Student: The target is CTP synthetase, or possibly one domain of it, and the binder is an antibody Fv.

Target sequence: MKAIVVGPDRGIVDALESEGVEVISIEGVASGERLEDAGVADADLLVITDAAEATAIPVAREQNADLKTVAYTPDSMPEFVKGVLDLAVDPALLGPETVAEELVEPDS

Starting antibody: VH: QVQLVQSGAEVKKPGSSVKVSCKASGYNFEEYYISWVRQAPGQGLEWMGRILAKFDIINYAQKFQGRVTITADKSTSTAYMELSSLRSEDTAVYYCARVHSLSPRGPFIRYWGQGTTVTVSS VL: QSVLTQPPSASGTPGQRVTISCSGSSSNIGANGVNWYQQLPGTAPKLLIYDDNERPRGVPDRFSGSKSGTSASLAISGLQSEDEADYYCAAWDGSSYSTVFGGGIKLTVL

This is the structural model for those sequences.
């Protein structure tokens, strides 16, 4: 399983790696070129931890229609991601370990 | 490893109450819903209610509203289900279960305890 | 009294394909993922399929799920004797604010 994380860590990178997920982090602007270079076409997850990078969600989904898209930020996400954002989680409600466990495929 | 270990079998008289415990380990107990499900002999699964300990959010199935009390003790990572005014038809195996909640397609029960047999004999 | 409807039993012979059905409504299967549980005699239920058609790691790919509208199916290909069990469909129901189950189907392997 492979994830791309855009924005501050918020503990989600370590939590995903503890679940056996390969994580590629993007710092700064997550352009379509940077998403492509991070391997978005083969990724399973995109986690946005900075609402300022919300445009990465529709851009990534155009490159990978099967991508699971997640916001892990206390900030509200803009309306333009509504149809392409699968989950929105406030870090104050759920810690990164819980979120990471629930984002990976369960064992039998 | 996620584990849910339930209290032992109980034999009760009609009109009394039973309280079943469910001790959780291997995860952040308060951040997951625990559901309670029962199964009468030779019959199917019946959802009773759930609790999210972090915010003390509790939901009961309408059939059990007024007879069931679900609680949690965060300090011991233990959930409880108490059923009052027992009748012979309450004879069943009672399960606690951990719920997977982060899905756009709704929650589902992921991990089950071993079950607790409660026999109500008249 | 089950909210979801399943036939009470099914049977097959080793190596065959069996399909198990489940019927619900717009407030449960029509709105939310269908989950399937296998229950061997004397044991707790075990998650077999979640979110209509997803397999947990460790569940063989001969188990598959599908959904159309308010109806769901579990298919078991290459049937084996250890598949003899009770099978339950389940879904969240937004109108009753609860998990609802099928009545269960006893699968016999002949």
């Amino acid at each position: 399983m492979k994830a791309i994380v855009v924005g501050p860590d918020r503990g989600i990178v370590d939590a995903l790696e503890s679940e056996g997920v390969e994580v590629i982090s993007i710092e700064g602007v997550a352009s379509g070129e940077r998403l492509e270079d991070a391997g978005v076409a083969d990724a399973d997850l995109l986690v946005i931890t900075d609402a300022a990078e919300a445009t990465a969600i529709p851009v990534a989904r155009e490159q990978n229609a099967d991508l699971k898209t997640v916001a892990y930020t206390p900030d509200s996400m803009p309306e333009f991601v509504k149809g392409v954002l699968d989950l929105a989680v406030d870090p104050a409600l759920l810690g990164p370990e819980t979120v990471a466990e629930e984002l990976v495929e369960p064992d039998s | 490893q996620v584990q849910l270990v339930q209290s032992g079998a109980e034999v009760k008289k009609p009109g009394s109450s039973v309280k079943v415990s469910c001790k959780a380990s291997g995860y952040n107990f308060e951040e997951y819903y625990i559901s309670w499900v029962r199964q009468a002999p030779g019959q199917g699964l019946e959802w009773m209610g759930r609790i999210l300990a972090k915010f003390d959010i509790i939901n009961y199935a309408q059939k059990f509203q007024g007879r069931v009390t679900i609680t949690a003790d965060k300090s011991t990572s233990t959930a409880y289900m108490e059923l009052s005014s027992l009748r012979s038809e309450d004879t069943a195996v009672y399960y606690c279960a951990r719920v997977h909640s982060l899905s756009p397609r709704g929650p589902f029960i992921r991990y089950w305890g071993q079950g607790t047999t409660v026999t109500v004999s008249s | 009294q089950s909210v979801l409807t399943q036939p009470p039993s099914a049977s097959g012979t080793p190596g065959q394909r069996v399909t198990i059905s489940c019927s619900g409504s717009s407030s449960n299967i029509g709105a939310n993922g269908v989950n399937w549980y296998q229950q061997l005699p004397g044991t707790a239920p075990k998650l077999l399929i979640y979110d209509d058609n997803e397999r947990p790691r460790g569940v063989p790919d001969r188990f598959s799920g599908s959904k159309s509208g308010t109806s769901a199916s579990l298919a078991i290909s290459g049937l084996q004797s250890e598949d003899e069990a009770d099978y339950y469909c389940a879904a969240w129901d937004g109108s009753s604010y609860s998990t609802v189950f099928g009545g269960g189907i006893k699968l016999t392997v002949l």

Where is the site?

Tutor: It covers the end of the target sequence: a strand, a loop, a helix and an acidic tail. All structures and outcomes here come from computation, with no experiment behind them. Numbering is sequential along each chain. Antibody residues are marked heavy or light, and the rest are the target's.

Student: Round one is heavy Glu31Ile/His100Asn/Leu102Arg. Heavy Glu31 touches Leu94, Gly95 and Thr98, heavy His100 hydrogen-bonds to Glu102, and heavy Leu102 rests against Val89, Leu94, Val99 and Glu102. Is the variant predicted to bind worse than the parent, our best design so far?

Tutor: Yes, far worse, and it has no reliable pose. Putting a charge among hydrophobic residues may be costly, but the three edits can't be separated here.

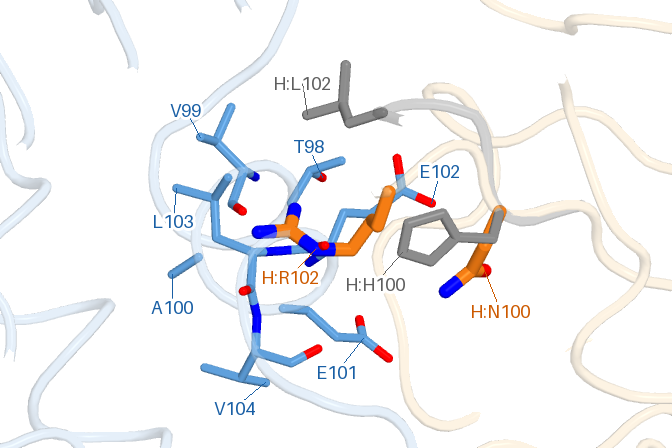
Heavy Leu102Arg and His100Asn are overlaid on the parent's pose near Val99 and Glu102, with old side chains gray, new ones orange and target residues blue. These views use one predicted model apiece and draw its polar contacts as dashes; the description keeps to bonds found in a majority of the models.

Student: Next is heavy Lys54Val/heavy Ser101Tyr/light Arg57His. The old residues contact Leu93's backbone, Glu102, and the tail from Glu105 to Ser108, respectively. Would this tighten or loosen the modelled grip?

Tutor: Loosen it greatly, leaving the placement uncertain. Removing light Arg57's salt bridge to Asp107 may contribute, though no edit is isolated.

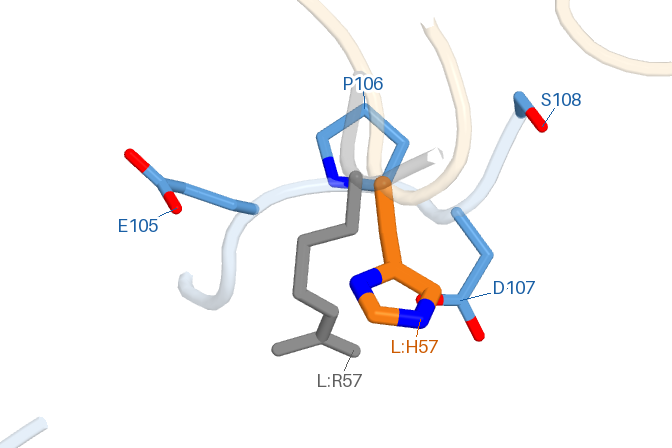
Light Arg57His is overlaid on the parent's pose beside Glu105 through Ser108.

Student: Heavy His100, in CDR-H3, lies against Glu102 and hydrogen-bonds to its side chain and backbone. Estimate whether heavy His100Lys alone improves, impairs, or maintains binding.

Tutor: It likely impairs it severely, and no dependable pose is predicted. Lysine's charge should suit glutamate, so in this parent the geometry perhaps matters more.

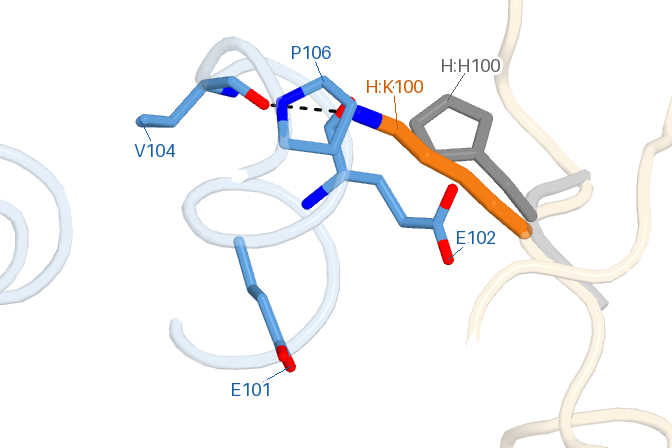
Heavy His100Lys is shown with Glu101, Glu102, Val104 and Pro106.

Student: Heavy Leu102 sits on Val89, Leu94 and Val99. Should I expect heavy Leu102Gln to leave binding intact, or change it?

Tutor: Expect a large change for the worse, with no clear docking arrangement. Glutamine is near leucine in size, but its amide probably pays to shed water against this greasy patch.

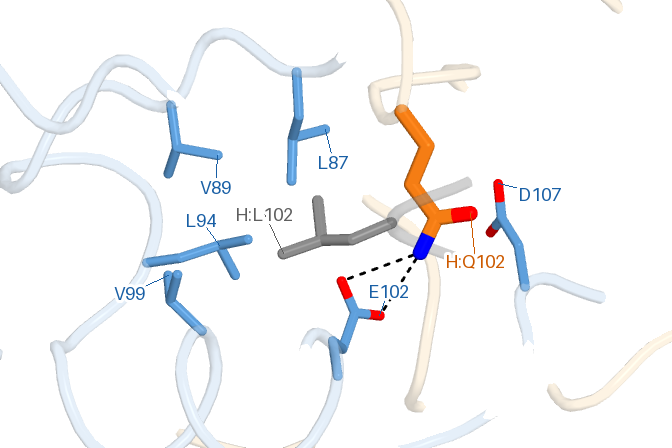
Heavy Leu102Gln is shown with Leu87, Val89, Leu94 and Val99.

Student: Heavy Glu31, in CDR-H1, leans on Leu94 and hydrogen-bonds to Thr98 and Gly95's backbone. Is heavy Glu31Asp predicted to bind worse than the parent?

Tutor: Yes, much worse, and its pose is unresolved. Aspartate keeps the charge but is one carbon shorter, so it may fail to reach the start of the target's helix.

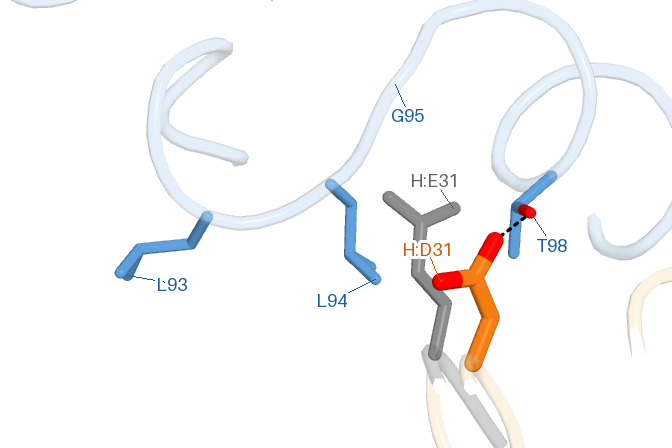
Heavy Glu31Asp appears beside Leu94, Gly95 and Thr98.

Student: Heavy Arg110, in CDR-H3, rests on Pro106 and hydrogen-bonds to Asp107's backbone. Would heavy Arg110Val tighten or loosen the predicted grip?

Tutor: Loosen it sharply, with no trustworthy pose. Short, branched valine may be unable to span the distance to the tail. The starting design is still the parent.

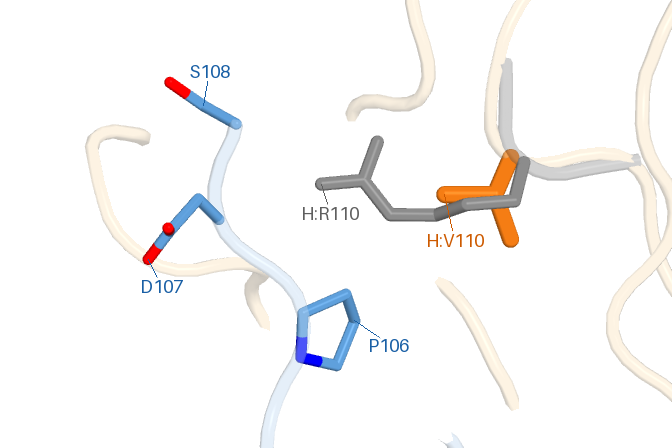
Heavy Arg110Val is overlaid on the parent's pose near Pro106, Asp107 and Ser108.

Student: Heavy Asn28, in CDR-H1, only grazes Thr98. Estimate whether heavy Asn28Ile improves, impairs, or maintains binding.

Tutor: It likely improves it, by the prediction, and this variant becomes the parent. Isoleucine just brushes Glu97 and Thr98, too lightly for the contacts to explain the gain.

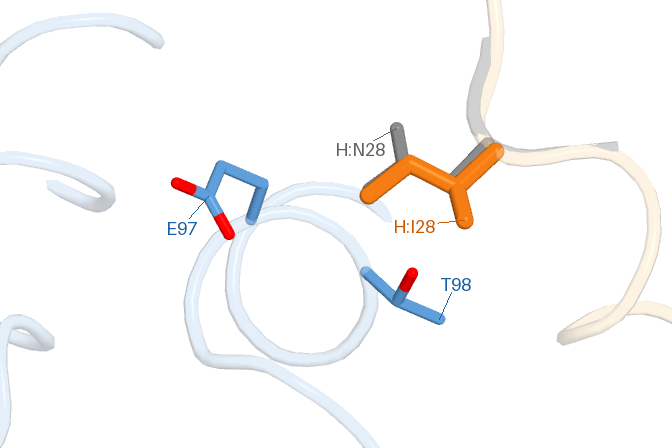
Heavy Asn28Ile is shown with Glu97 and Thr98.

Student: In this parent, heavy His100 still holds Glu102. Should I expect heavy His100Lys to leave binding intact here, or change it?

Tutor: Expect a change for the worse, so histidine stays. Lysine lies against Glu102 and hydrogen-bonds to the backbones of Glu102 and Val104. However, the bond to Glu102's side chain disappears, and heavy Pro104 loses touch with Leu87. Those losses may outweigh the added bond.

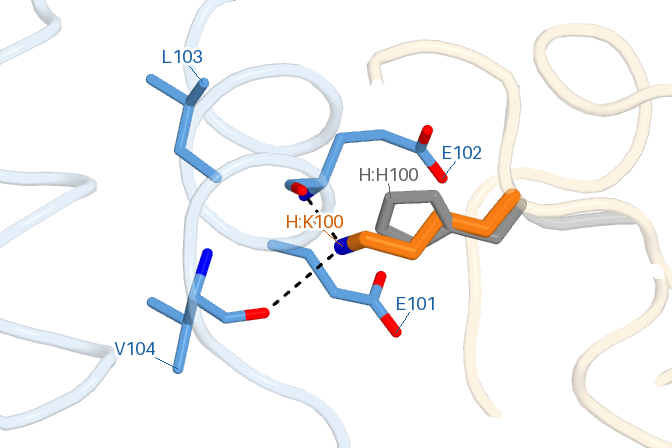
Heavy His100Lys appears beside Glu101 through Val104.

Student: Now take heavy Glu31Gln/heavy Tyr32Met/light Pro56Val. Heavy Glu31 bonds to Gly95 and Thr98, heavy Tyr32 touches Thr98 and Glu102 and bonds to Glu101, and light Pro56 meets Pro106 and Ser108. Is predicted binding worse than the parent's?

Tutor: Yes, far worse, with no convincing placement. Methionine lacks tyrosine's ring and hydroxyl, which could weaken contact with the helix, but any of the three edits might be responsible.

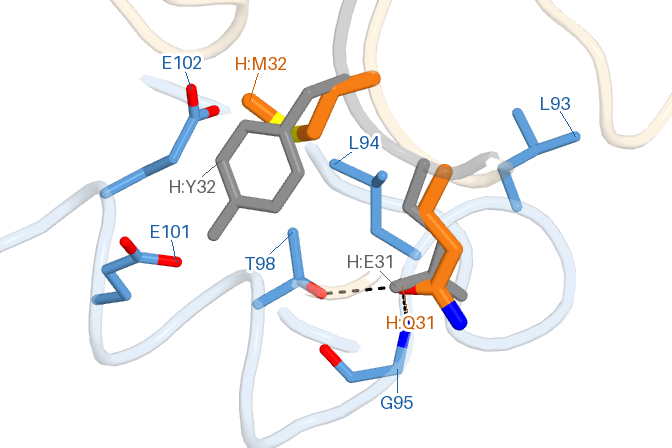
Heavy Glu31Gln and Tyr32Met are shown with Gly95, Thr98, Glu101 and Glu102.

Student: Would heavy His100Trp, replacing the histidine bonded to Glu102, tighten or loosen the modelled grip?

Tutor: Loosen it a great deal. The pose is uncertain, but the larger ring plausibly can't reproduce histidine's hydrogen bonds in that space.

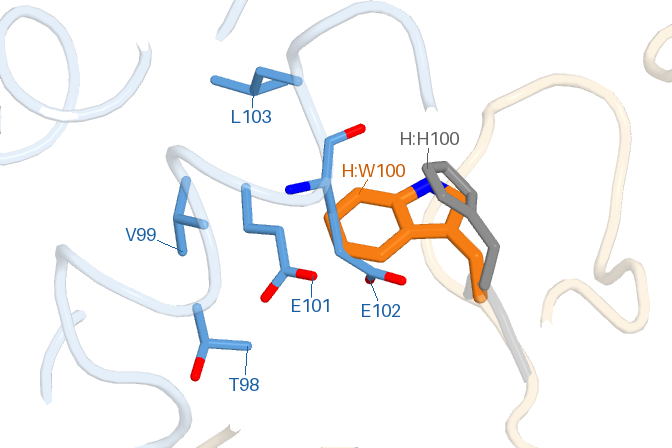
Heavy His100Trp is overlaid on the parent's pose near Thr98, Glu101 and Glu102.

Student: Next comes heavy Lys54Trp/heavy Arg98Lys/light Pro56Lys. Heavy Lys54 bonds to Leu93's backbone, heavy Arg98 forms a salt bridge with Glu101, and light Pro56 lies against the tail. Estimate the effect on binding.

Tutor: It likely impairs it badly, and no reliable complex is predicted. Contacts with the loop, helix and tail are all edited at once, so the cause remains open.

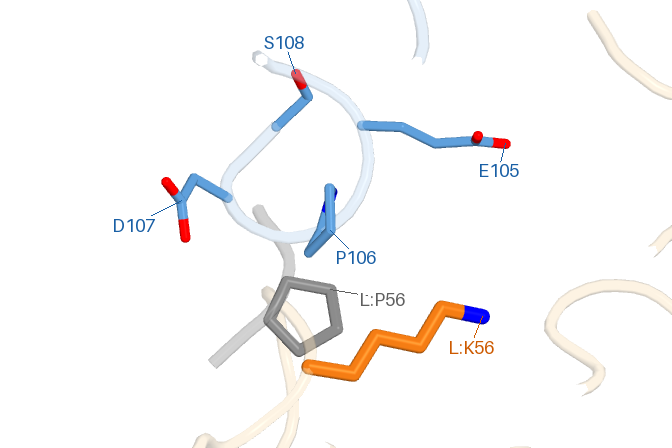
Light Pro56Lys appears beside Glu105 through Ser108.

Student: Light Arg57, in CDR-L2, touches Glu105, forms a salt bridge with Asp107, and pairs its backbone with those of Pro106 and Ser108. Should I expect light Arg57Tyr to leave binding intact, or change it?

Tutor: Change it, for the worse, in the prediction. Tyrosine keeps the backbone bonds and still touches Asp107, but loses the salt bridge and the Glu105 contact. A positive charge seems to suit the acidic tail in this parent.

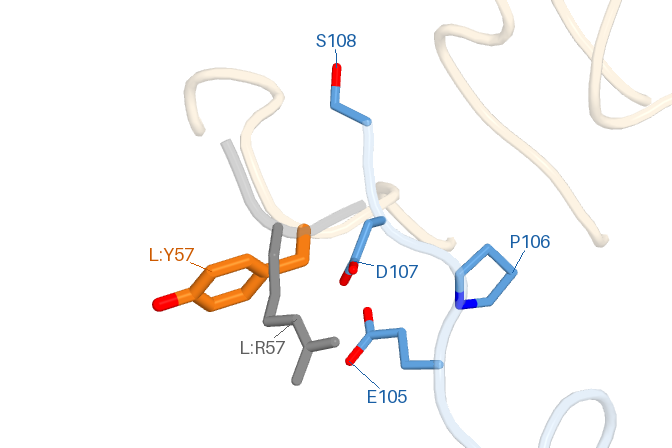
Light Arg57Tyr is shown with Glu105, Pro106, Asp107 and Ser108.

Student: Consider heavy Leu102Trp/heavy Arg110Thr/light Tyr50Lys. Heavy Leu102 covers the hydrophobic patch, heavy Arg110 contacts Pro106 and Asp107, and light Tyr50, in the framework, touches Pro106. Is this variant predicted to bind worse?

Tutor: Yes, far worse, without a settled pose. Tryptophan may crowd the patch, and the other edits may leave Pro106 less well covered, but their shares are unknown.

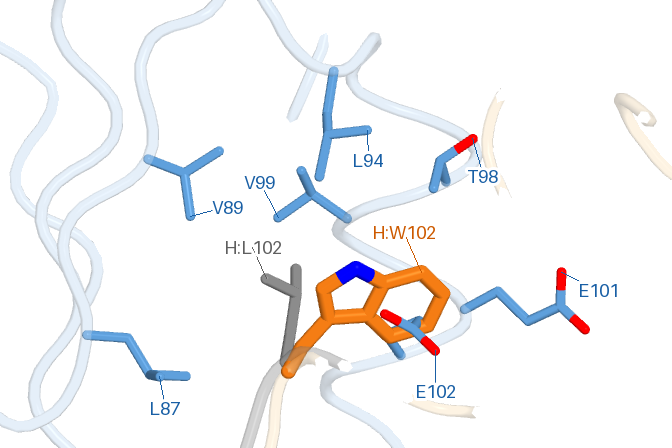
Heavy Leu102Trp is overlaid on the parent's pose near Leu87, Val89, Leu94 and Val99.

Student: Would heavy Leu102Gly, at that same contact with Val89, Leu94 and Val99, tighten or loosen the computed grip?

Tutor: Loosen it drastically, and no credible pose emerges. Glycine offers no side chain and makes the loop more flexible. Together with the glutamine round, this suggests the patch needs a nonpolar side chain.

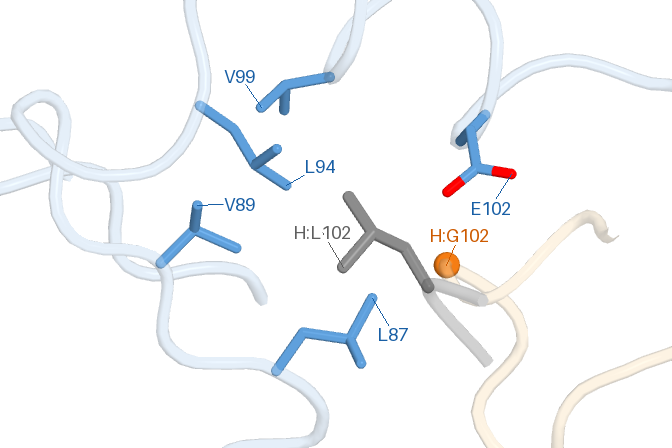
Heavy Leu102Gly is overlaid on the parent's pose beside Val89, Leu94 and Val99.

Student: Heavy Arg98, at the base of CDR-H3, pairs with Glu101. Estimate whether heavy Arg98Lys alone improves, impairs, or maintains binding.

Tutor: It likely impairs it, by a large predicted margin, so the parent stands. The salt bridge survives, while light Arg57 stops packing against Asp107. Arginine's broader charged group may matter, but these contacts don't explain so large a drop.

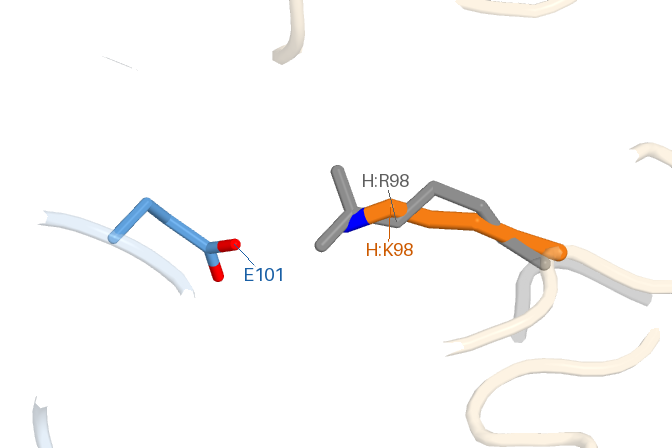
Heavy Arg98Lys is shown with Glu101.

Student: Next is heavy His100Lys/Ser101Met/Arg110Leu. Heavy His100 and the backbone of heavy Ser101 bond to Glu102, while heavy Arg110 contacts Pro106 and Asp107. Should I expect binding to stay intact, or change?

Tutor: Expect a change for the better, and all three edits enter the parent. Heavy Lys100 bonds to the backbones of Glu102 and Glu105. Heavy Met101 keeps the backbone bond and adds packing against Glu102, and heavy Leu110 rests on Glu105 and Pro106. Elsewhere, heavy Arg98 gains salt bridges to Glu102 and Glu105, and heavy Leu102 reaches Leu87. Light Pro56 loses Ser108, and light Arg57 loses its Asp107 salt bridge and its backbone pairing with Ser108.

Lysine alone is unfavorable in both earlier parents, so its effect appears to depend on its companions. Together they may seat the acidic stretch better against CDR-H3, though no single edit can take the credit.

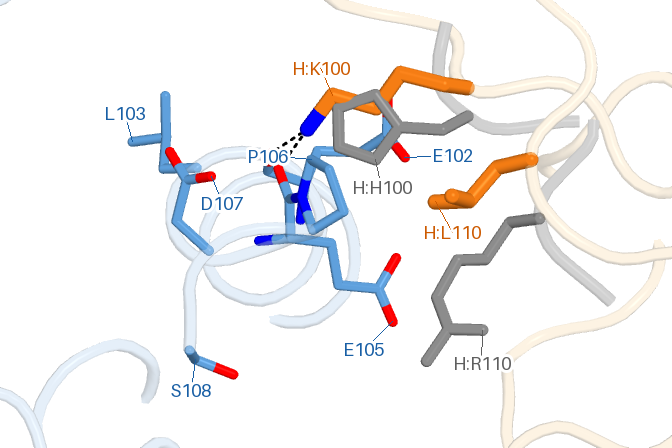
Heavy His100Lys and Arg110Leu are shown with Glu102, Glu105, Pro106 and Asp107.

Student: Heavy Ile57, in CDR-H2, has no lasting contact with the target. Is heavy Ile57Glu predicted to bind worse than the parent?

Tutor: No, it is better, and it is carried forward. Glutamate makes no stable contact either, but heavy Lys54 gains a bond to Ala92's backbone, while heavy Pro104 loses Leu87 and heavy Leu110 loses Glu105. The benefit is probably indirect, perhaps through positioning heavy Lys54.

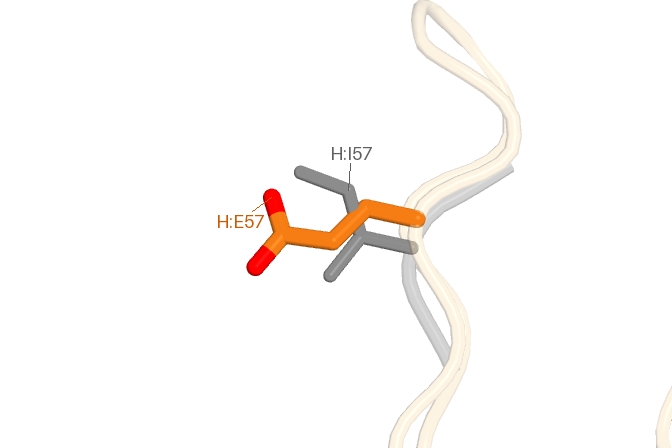
Heavy Ile57Glu is shown with no target residue near enough to draw.

Student: Heavy Glu31 still touches Leu94 and bonds to Gly95 and Thr98. Would heavy Glu31Thr tighten or loosen the predicted grip?

Tutor: Loosen it greatly, leaving the pose in doubt. Threonine lacks the charge and, like aspartate, probably falls short of those partners.

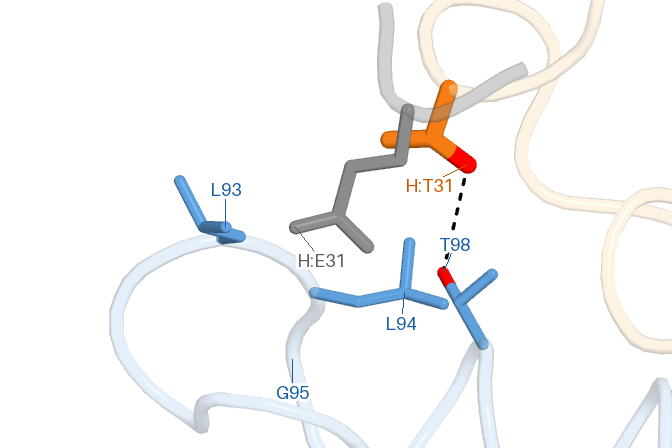
Heavy Glu31Thr appears beside Leu93, Leu94, Gly95 and Thr98.

Student: Which design comes out best overall?

Tutor: The one carrying heavy Asn28Ile/Ile57Glu/His100Lys/Ser101Met/Arg110Leu. It is predicted to bind far better than the start, with a confidently modelled interface.

Its sequence: VH: QVQLVQSGAEVKKPGSSVKVSCKASGYIFEEYYISWVRQAPGQGLEWMGRILAKFDEINYAQKFQGRVTITADKSTSTAYMELSSLRSEDTAVYYCARVKMLSPRGPFILYWGQGTTVTVSS VL: QSVLTQPPSASGTPGQRVTISCSGSSSNIGANGVNWYQQLPGTAPKLLIYDDNERPRGVPDRFSGSKSGTSASLAISGLQSEDEADYYCAAWDGSSYSTVFGGGIKLTVL

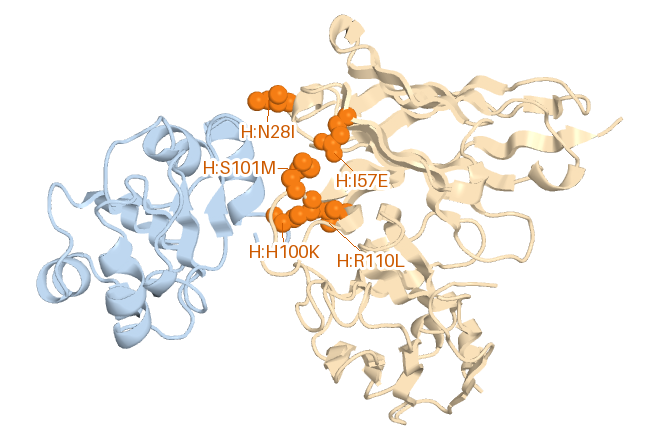
The whole final complex is shown with the target pale blue, the binder pale orange and side chains that differ from the start as orange spheres.

Student: So what does this target want from a binder?

Tutor: The predictions favor a medium-sized nonpolar side chain, heavy Leu102, on the patch of Leu87, Val89, Leu94 and Val99. They favor a long acidic one, heavy Glu31, reaching Gly95 and Thr98. Nearby, heavy Lys54 bonds to the backbones of Ala92 and Leu93, and heavy Phe55 covers Leu93.

Opposite Glu101, Glu102 and Glu105, they favor positive charges and hydrogen-bond donors: heavy Arg98, heavy Tyr32, heavy Tyr111 and heavy Lys100, the last in company with heavy Met101 and heavy Leu110. At the tail, heavy Leu110, light Tyr50 and light Pro56 give Pro106 a nonpolar surface, while light Arg57 holds Ser108. Heavy Ile28 and heavy Glu57 suggest that positions with little or no direct contact also offer gains.

The predictions argue against shortening heavy Glu31, making heavy Leu102 polar or tiny, replacing heavy Arg98 with lysine, or placing tryptophan at heavy 100, valine at heavy 110 or tyrosine at light 57. They also suggest that keeping a charge is not always enough, and that an edit unfavorable alone can belong in a favorable combination.